The target is a bacterial RNase III inhibitor.

Target sequence: MNIQLIQGDITRARVDAIVNAANSRLAGGGGVDGAIHQAAGPELLAAGQAHVRAHGLLPPGKAMITPGFNLPARYVIHTVGPIWHGGNDREPLLLASCYRESLNLAREHGVQSIAFSAITVAGCTGIPRTRPPA

Starting minibinder: SEDELEIIKVVRKINRLGRKMAKNGGNSSKRDRKRYARLLARLFEILLRQEEKRARRAEKSGKKKKLSKIDVTFYLPKKDENQ

Predicted structure:
């Protein structure tokens, strides 16, 4: 598998799907999550609220998909990472599940290009914000 | 279980390197970026292999390497996001 690194703003990525490091409430927040919500517009928050009403909170290690709305990307895949407490409490497996579930949704929706933030890979750890592990 | 141990090892390395790369205002070296990409590729290779095994019951298996050709990009934050 070939993985490409780009330094830039994921909200401007011209791909089929971008992956958002979300909270379980799908409520937006700071950092990349906030930037994605700002760029997508208010319909993204509405879609997250509809998901929570229908299915409950999005658990850590799980993912769900929405339209990209005002983003260049067609879809946003929202995933909730674990809080990182040193990496000895199954956090690595939960983080891997974030990627696995995101890739499965991408395949199910015919996504041929997907972009992750570097924070999503390392930073599902200890996001409350955009930082790597707390 | 052997895959689980490898996932844990790889994710810890990704996390450590990602923290190092983010620490300098997001100004990472080309060597660190190359290693980061290789660790990510290793993780994704394991995950896709696992998913191919699980999918065998739902559909005919034989597409170990041709599961899906998804272009994967990782965005490093811009310097002003970390400044």
């Amino acid at each position: 598998m070939n993985i490409q690194l780009i330094q830039g703003d994921i909200t401007r990525a011209r791909v089929d799907a971008i992956v958002n490091a979300a909270n379980s409430r799908l409520a937006g927040g700071g950092g990349v999550d906030g930037a994605i919500h700002q760029a997508a517009g208010p319909e993204l928050l509405a879609a997250g609220q509809a998901h929570v009403r229908a299915h409950g909170l999005l658990p850590p290690g799980k993912a769900m998909i929405t339209p990209g709305f005002n983003l260049p990307a067609r879809y946003v895949i929202h995933t909730v990472g674990p809080i990182w407490h040193g990496g000895n409490d199954r956090e690595p497996l939960l983080l891997a599940s974030c990627y696995r579930e995101s890739l499965n949704l991408a395949r199910e929706h015919g996504v041929q290009s997907i972009a992750f933030s570097a924070i999503t890979v390392a930073g599902c750890t200890g996001i409350p914000r955009t930082r790597p592990p707390a | 279980s052997e895959d689980e141990l490898e996932i844990i090892k790889v994710v810890r390395k990704i996390n450590r390197l990602g923290r190092k790369m983010a620490k300098n205002g997001g100004n990472s070296s080309k060597r660190d970026r190359k290693r980061y990409a290789r660790l990510l590729a290793r993780l994704f290779e394991i995950l896709l292999r696992q998913e191919e095994k699980r999918a065998r019951r739902a559909e005919k298996s034989g597409k170990k390497k041709k599961l899906s050709k998804i272009d994967v990009t990782f965005y490093l934050p811009k310097k002003d996001e970390n400044q």

All structures and binding changes here are computational predictions, not measurements.

## Variant 1

Binder Gln50 hydrogen-bonds to target Arg100, and binder Glu51 rests against target Asn104. What happens to affinity with tyrosine in place of Gln50 and phenylalanine in place of Glu51?

Predicted affinity falls sharply, so the starting design remains the parent, the design on which substitutions are made. The new rings meet target Leu93 and Arg100 respectively, and the binder shifts. Trading polar groups for aromatic bulk may unsettle it.

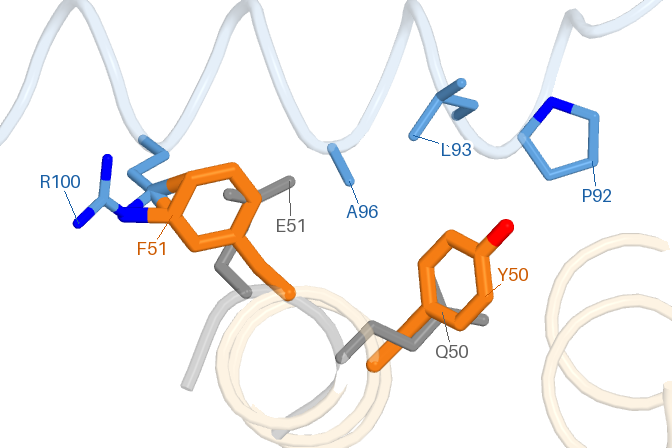
Tyrosine at 50 and phenylalanine at 51 near target Leu93 and Arg100, with old side chains overlaid in gray, new ones orange and target residues blue. Only one of the repeated predictions is pictured each time, with dashes for its possible hydrogen bonds; a bond that most other predictions lack is treated as absent in the text.

## Variant 2

Binder Val11 touches target Trp84, Pro92 and Leu95, binder Thr73 and Phe74 pair with target strands, and binder Lys78 grazes a loop. Do methionine in place of Val11, lysine in place of Thr73, isoleucine in place of Phe74 and threonine in place of Lys78 make a better binder?

No, it is predicted to be poorer. Met11 trades target Trp84 for Tyr99, Lys73 reaches target Val15, and Ile74 leaves target Ile3 and Val121. A charge among nonpolar neighbors could be costly, but no substitution is isolated.

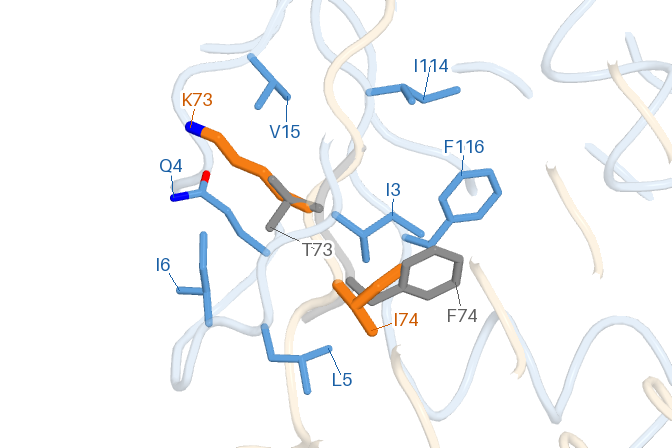
Lysine at 73 and isoleucine at 74 near target Ile6, Val15 and Phe116.

## Variant 3

Binder Leu47 lies against target Tyr99 and Arg100, while binder Lys69 skims target Gln112. With tyrosine in place of Leu47 and serine in place of Lys69, is binding tighter, looser or the same?

Looser, in the model. Tyr47 hydrogen-bonds to target Asn104 and Arg107 but leaves Tyr99, binder Gln50 loses its hydrogen bond, and Ser69 makes no lasting contact. The new bonds may not repay the loss of leucine's fit.

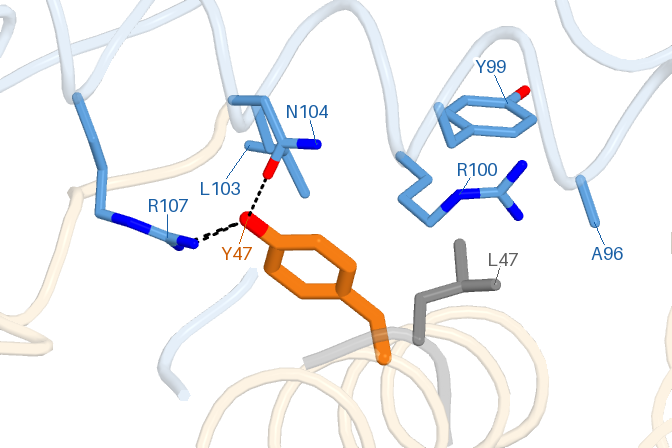
Tyrosine at 47 among target Tyr99, Arg100, Asn104 and Arg107.

## Variant 4

Binder Ile70 touches target Ile114, and binder Phe74 nestles against target Ile3, Phe116 and Val121. What do asparagine in place of Ile70 and leucine in place of Phe74 do to affinity?

They greatly lower computed affinity. The binder moves, and both positions disengage, including the backbone pairing at 74. Reduced hydrophobic surface probably weakens the strand's anchoring.

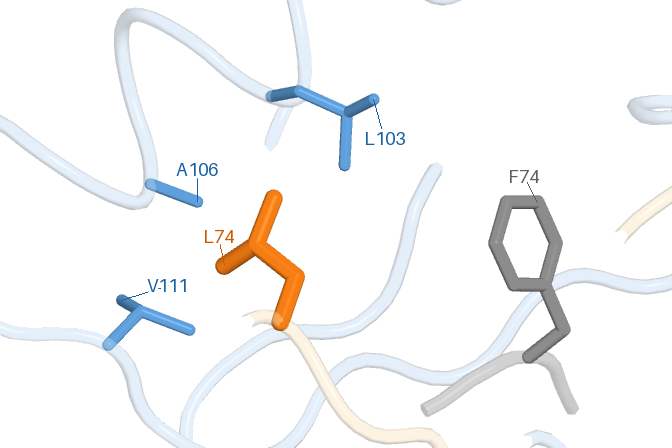
Leucine at 74, with the old binder overlaid, and target Leu103, Ala106 and Val111.

## Variant 5

Binder Arg19 has no stable partner, while binder Thr73 contacts target Gln4, Ile6 and Ala115. Is a variant with lysine in place of Arg19 and valine in place of Thr73 better than the parent?

No, their predicted binding is on par. Lys19 brushes target Val121 and Cys124, and Val73 keeps its backbone bonds to target Ile114 and Phe116. Valine resembles threonine in shape, suggesting the hydroxyl is dispensable.

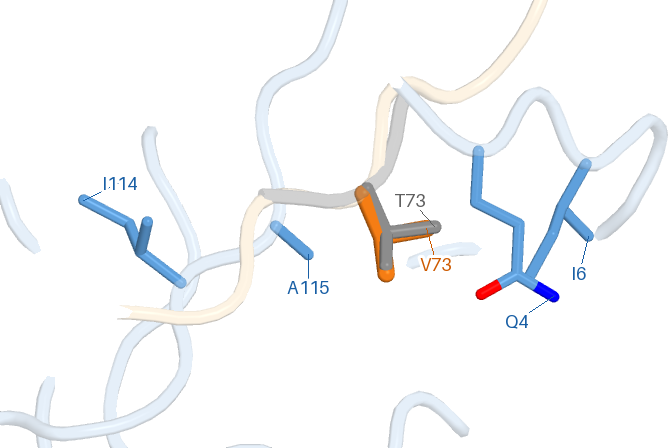
Valine at 73 beside target Gln4, Ile6 and Ala115.

## Variant 6

Binder Thr73 and Leu76 both touch target Ile6, and the leucine also meets target Gln7. Do tyrosine in place of Thr73 and valine in place of Leu76 tighten binding, loosen it or leave it alone?

They loosen modelled binding. Tyr73 adds target Val15, and Val76 gains a backbone bond to target Gly8. Elsewhere, binder Leu40 loses target Ile3 and binder Arg54 approaches the like-charged target Arg100, which may outweigh those gains.

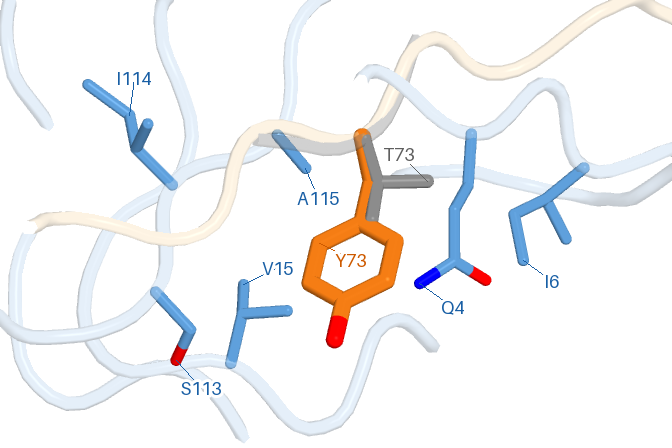
Tyrosine at 73 near target Ile6, Val15 and Ala115.

## Variant 7

Neither Ala55 nor Glu81 of the binder holds a target contact. How does affinity respond to arginine in place of Ala55 and aspartate in place of Glu81?

Predicted affinity rises, and both substitutions enter the parent. Asp81 lies against target Val32 and forms a backbone hydrogen bond with it, while Arg55 only grazes target Arg107. The shorter acid may help the tail settle, though neither change is tested alone.

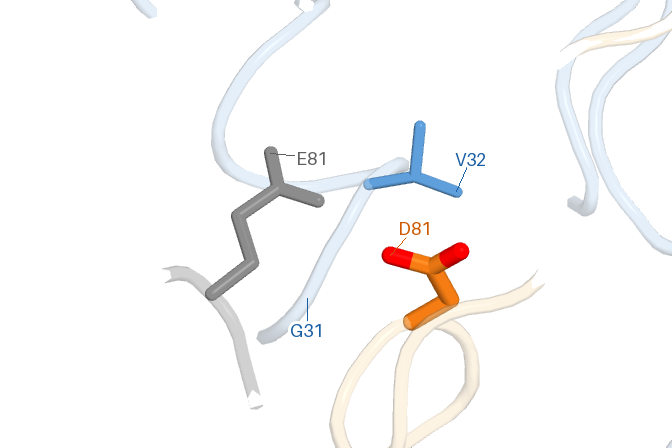
Aspartate at 81, with the old binder overlaid, beside target Gly31 and Val32.

## Variant 8

Binder Val72 sits among target Ile3, Ile114 and Phe116, and binder Thr73 against target Ile6 and Ala115. Is the binder better with arginine in place of Val72 and leucine in place of Thr73?

No, the model puts it level with the parent. Arg72 touches target Met1, Ile114 and Phe116, Leu73 reaches target Val15, and binder Glu51 forms a salt bridge with target Arg100. Arginine's hydrocarbon stem may partly stand in for valine.

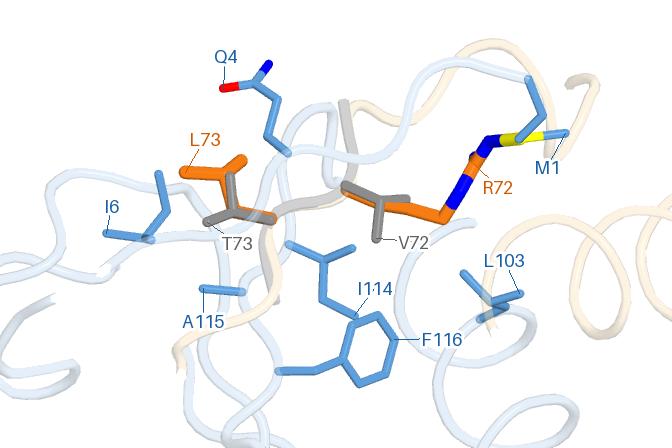
Arginine at 72 and leucine at 73 near target Met1, Ile6 and Phe116.

## Variant 9

Binder Phe44 contacts target Met1, Ile3, Tyr99, Leu103 and Phe116. Binder Ile8 touches target Pro92 and Leu93, binder Arg12 hydrogen-bonds to target Gly87 and Asn88, and binder Lys65 is free. What happens to affinity with methionine in place of Ile8, phenylalanine in place of Arg12, leucine in place of Phe44 and aspartate in place of Lys65?

It is predicted to drop steeply. Leu44 retains only target Met1 and Tyr99, Met8 loses target Pro92, and Phe12 forfeits the hydrogen bonds. A salt bridge from Asp65 to target Arg107 apparently cannot compensate.

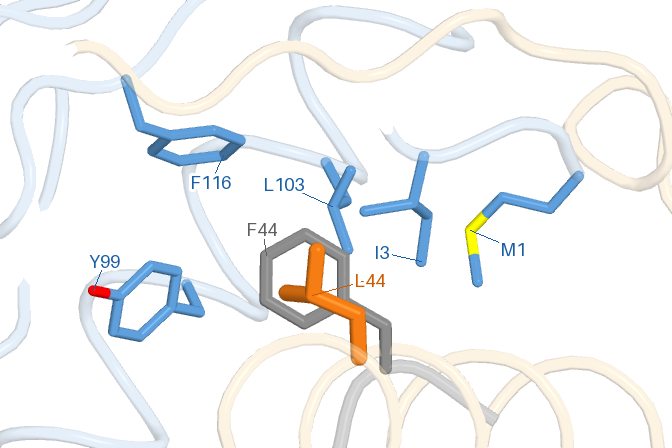
Leucine at 44 amid target Met1, Ile3, Tyr99, Leu103 and Phe116.

## Variant 10

Binder Gln50 bonds to target Arg100, and binder Leu76 lines target Leu5, Ile6 and Gln7. Do arginine in place of Gln50 and tyrosine in place of Leu76 improve on the parent?

No, expected binding is about equal. Arg50 disengages, while Tyr76 keeps leucine's partners and adds a backbone bond to target Gly8. Loss and gain may cancel.

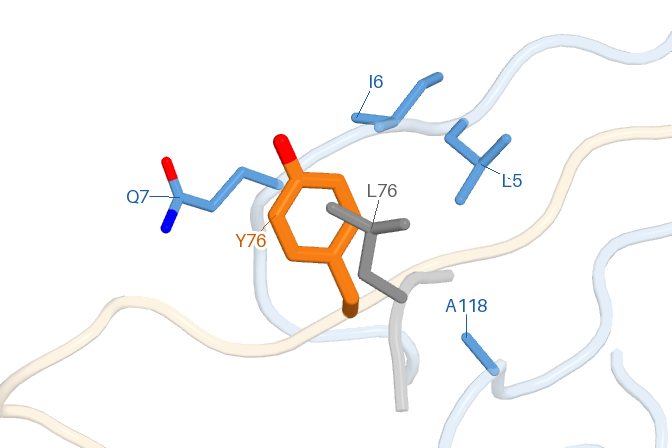
Tyrosine at 76 alongside target Leu5, Ile6 and Gln7.

## Variant 11

Binder Leu47 meets target Tyr99 and Arg100, and binder Asp81 holds target Val32. With proline in place of Leu47 and glutamate in place of Asp81, is binding tighter, looser or unchanged?

Much looser, by prediction. Pro47 loses target Tyr99, and Glu81 releases target Val32. Proline lacks a backbone amide hydrogen and probably distorts the helix, compounding the loss at the tail.

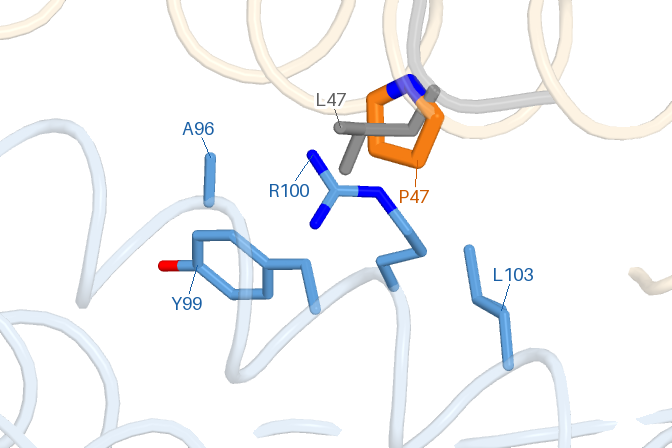
Proline at 47 near target Tyr99 and Arg100.

## Variant 12

Binder Ala37 touches target Leu5, and binder Leu40 skims target Ile3 and Leu5. Binder Phe74 meets target Tyr99 and Phe116, and binder Asn82 target Thr120. What do leucine in place of Ala37, phenylalanine in place of Leu40, isoleucine in place of Phe74 and leucine in place of Asn82 do to affinity?

They raise computed affinity, and all four are carried forward. Leu37 spans target Ile3 and Leu5, Phe40 takes up target Tyr99, Ile74 contacts target Leu5 and Phe116, and Leu82 is free. Larger helix side chains plausibly complement the smaller strand residue.

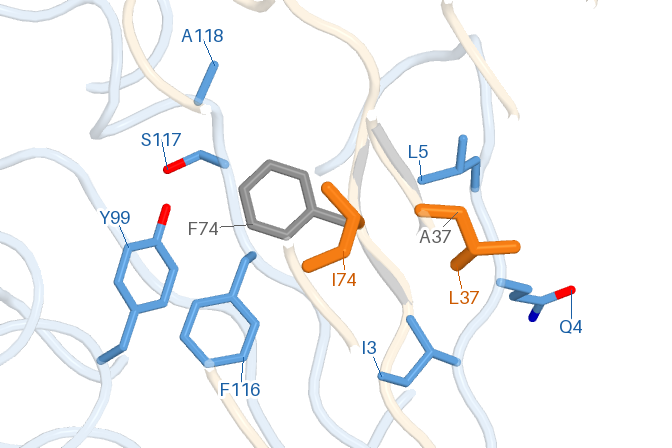
Leucine at 37 and isoleucine at 74 near target Ile3, Leu5 and Phe116.

## Variant 13

Binder Ala41 grazes target Ile3, binder Phe44 fills its hydrophobic pocket, binder Leu67 touches target Arg107, and binder Thr73 hydrogen-bonds to target Gln4. Do glutamate in place of Ala41, proline in place of Phe44, isoleucine in place of Leu67 and serine in place of Thr73 give a better binder?

No, a far poorer one is predicted, in a shifted pose. Pro44 keeps only target Tyr99, and Ser73 loses the bond to target Gln4. Glu41 meets target Leu5, while Ile67 retains its partner. Removing the ring and disrupting the helix is a likely contributor.

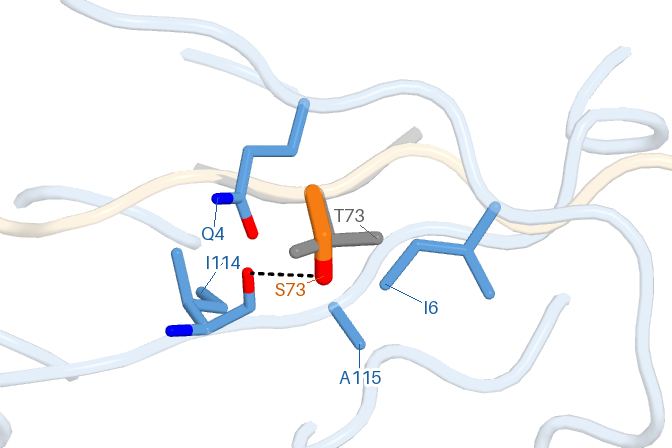
Serine at 73 beside target Gln4, Ile6 and Ala115.

## Variant 14

Binder Val11 rests on target Trp84, Pro92 and Leu95, and binder Val72 on target Met1, Ile3, Ile114 and Phe116. Is binding tighter, looser or the same with methionine in place of Val11 and arginine in place of Val72?

Far looser, in the model. The binder shifts, Met11 loses target Pro92, and Arg72 keeps only target Ile114 of its packing partners while nearing target Arg107. Repulsion and lost packing may matter, but variant 8 tolerates this arginine, so any penalty seems to depend on context.

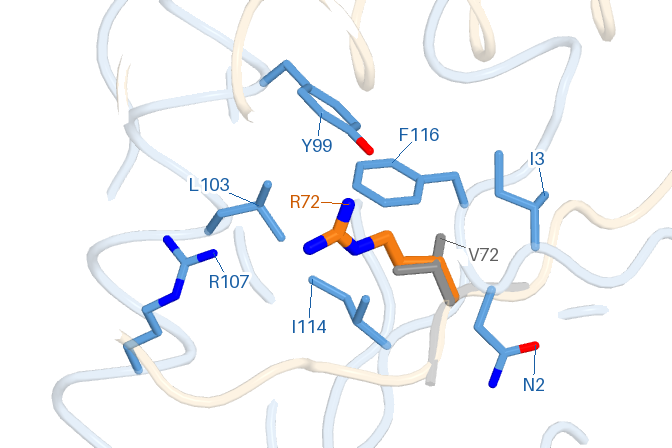
Arginine at 72 near target Ile3, Arg107 and Ile114.

## Variant 15

Binder Glu4 touches target Leu93, and binder Val11 sits by target Trp84. How does affinity change with aspartate in place of Glu4 and methionine in place of Val11?

Predicted affinity is essentially unchanged. Asp4 keeps target Leu93, while Met11 exchanges target Trp84 for Ala96 and Tyr99. This patch seems able to accommodate a longer nonpolar side chain.

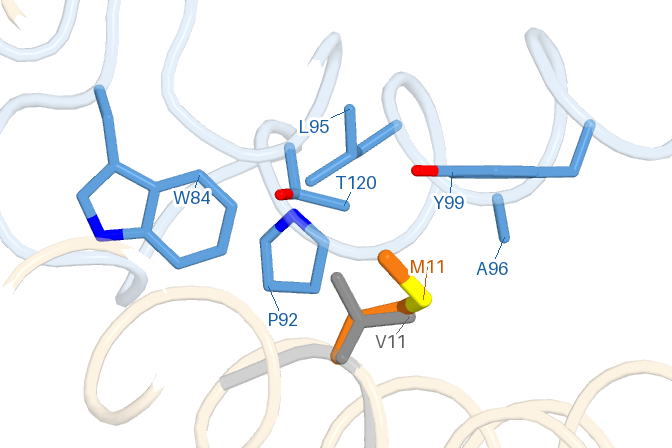
Methionine at 11 among target Trp84, Pro92, Leu95 and Tyr99.

## Variant 16

Binder Asn15 touches target Trp84, binder Leu37 spans target Ile3 and Leu5, binder Lys65 is free, and binder Lys78 bonds to target Gly8. Is the binder better with serine in place of Asn15, phenylalanine in place of Leu37, isoleucine in place of Lys65 and leucine in place of Lys78?

No, computed binding is much weaker. Ser15 gains a hydrogen bond to target Trp84, but Phe37 loses target Ile3, Leu78 loses its bond, and Ile65 stays free. The pose changes and binder Phe40 leaves target Tyr99, perhaps because the new ring crowds the interface.

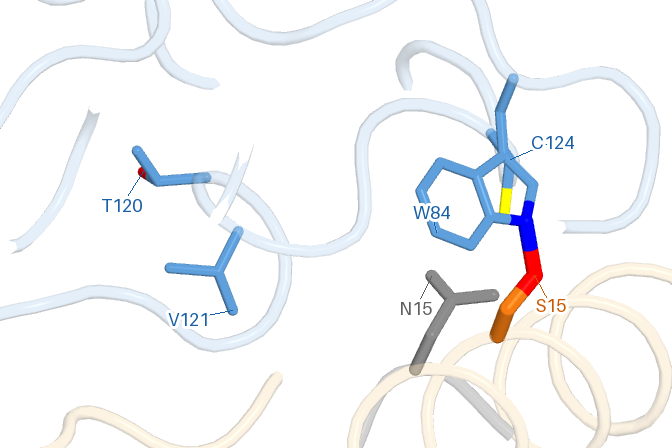
Serine at 15 near target Trp84, Thr120 and Val121.

## What the target asks of a binder

The best design is variant 12, carrying Leu37, Phe40, Ile74 and Leu82 along with Arg55 and Asp81 from variant 7.

Final sequence: SEDELEIIKVVRKINRLGRKMAKNGGNSSKRDRKRYLRLFARLFEILLRQEEKRRRRAEKSGKKKKLSKIDVTIYLPKKDDLQ

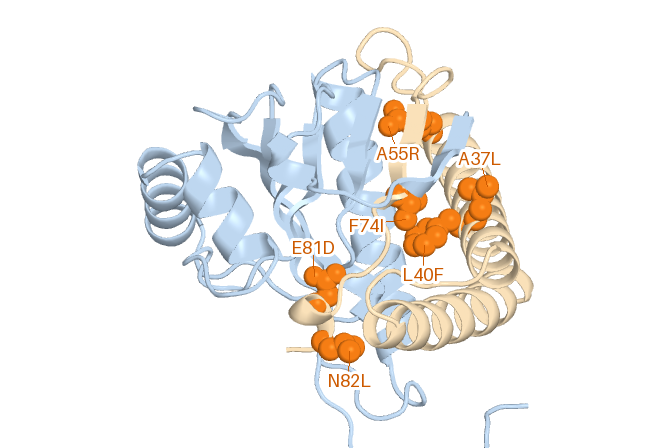
The final complex, with the target pale blue, the binder pale orange and side chains that differ from the start as orange spheres.

The predictions favor a binder strand at 71 to 75 that pairs with target Asn2 to Ile6 on one side and Gln112 to Phe116 on the other. Nonpolar binder residues at 70, 72, 74 and 76, together with Tyr75, supply packing, while 73 accepts threonine, valine or leucine.

On the binder's second helix, they favor Phe44 in the hydrophobic pocket, Phe40 and Leu47 against target Tyr99, and Leu37 over target Ile3 and Leu5. On the first, nonpolar residues at 8 and 11 cover the patch around target Pro92. Aspartate appears preferable to glutamate at binder position 81.

The predictions discourage proline in the second helix, a smaller residue at 44, a polar one at 70, and added rings at 37, 47, 50 or 51. Because substitutions always come in groups, each of these preferences is an inference.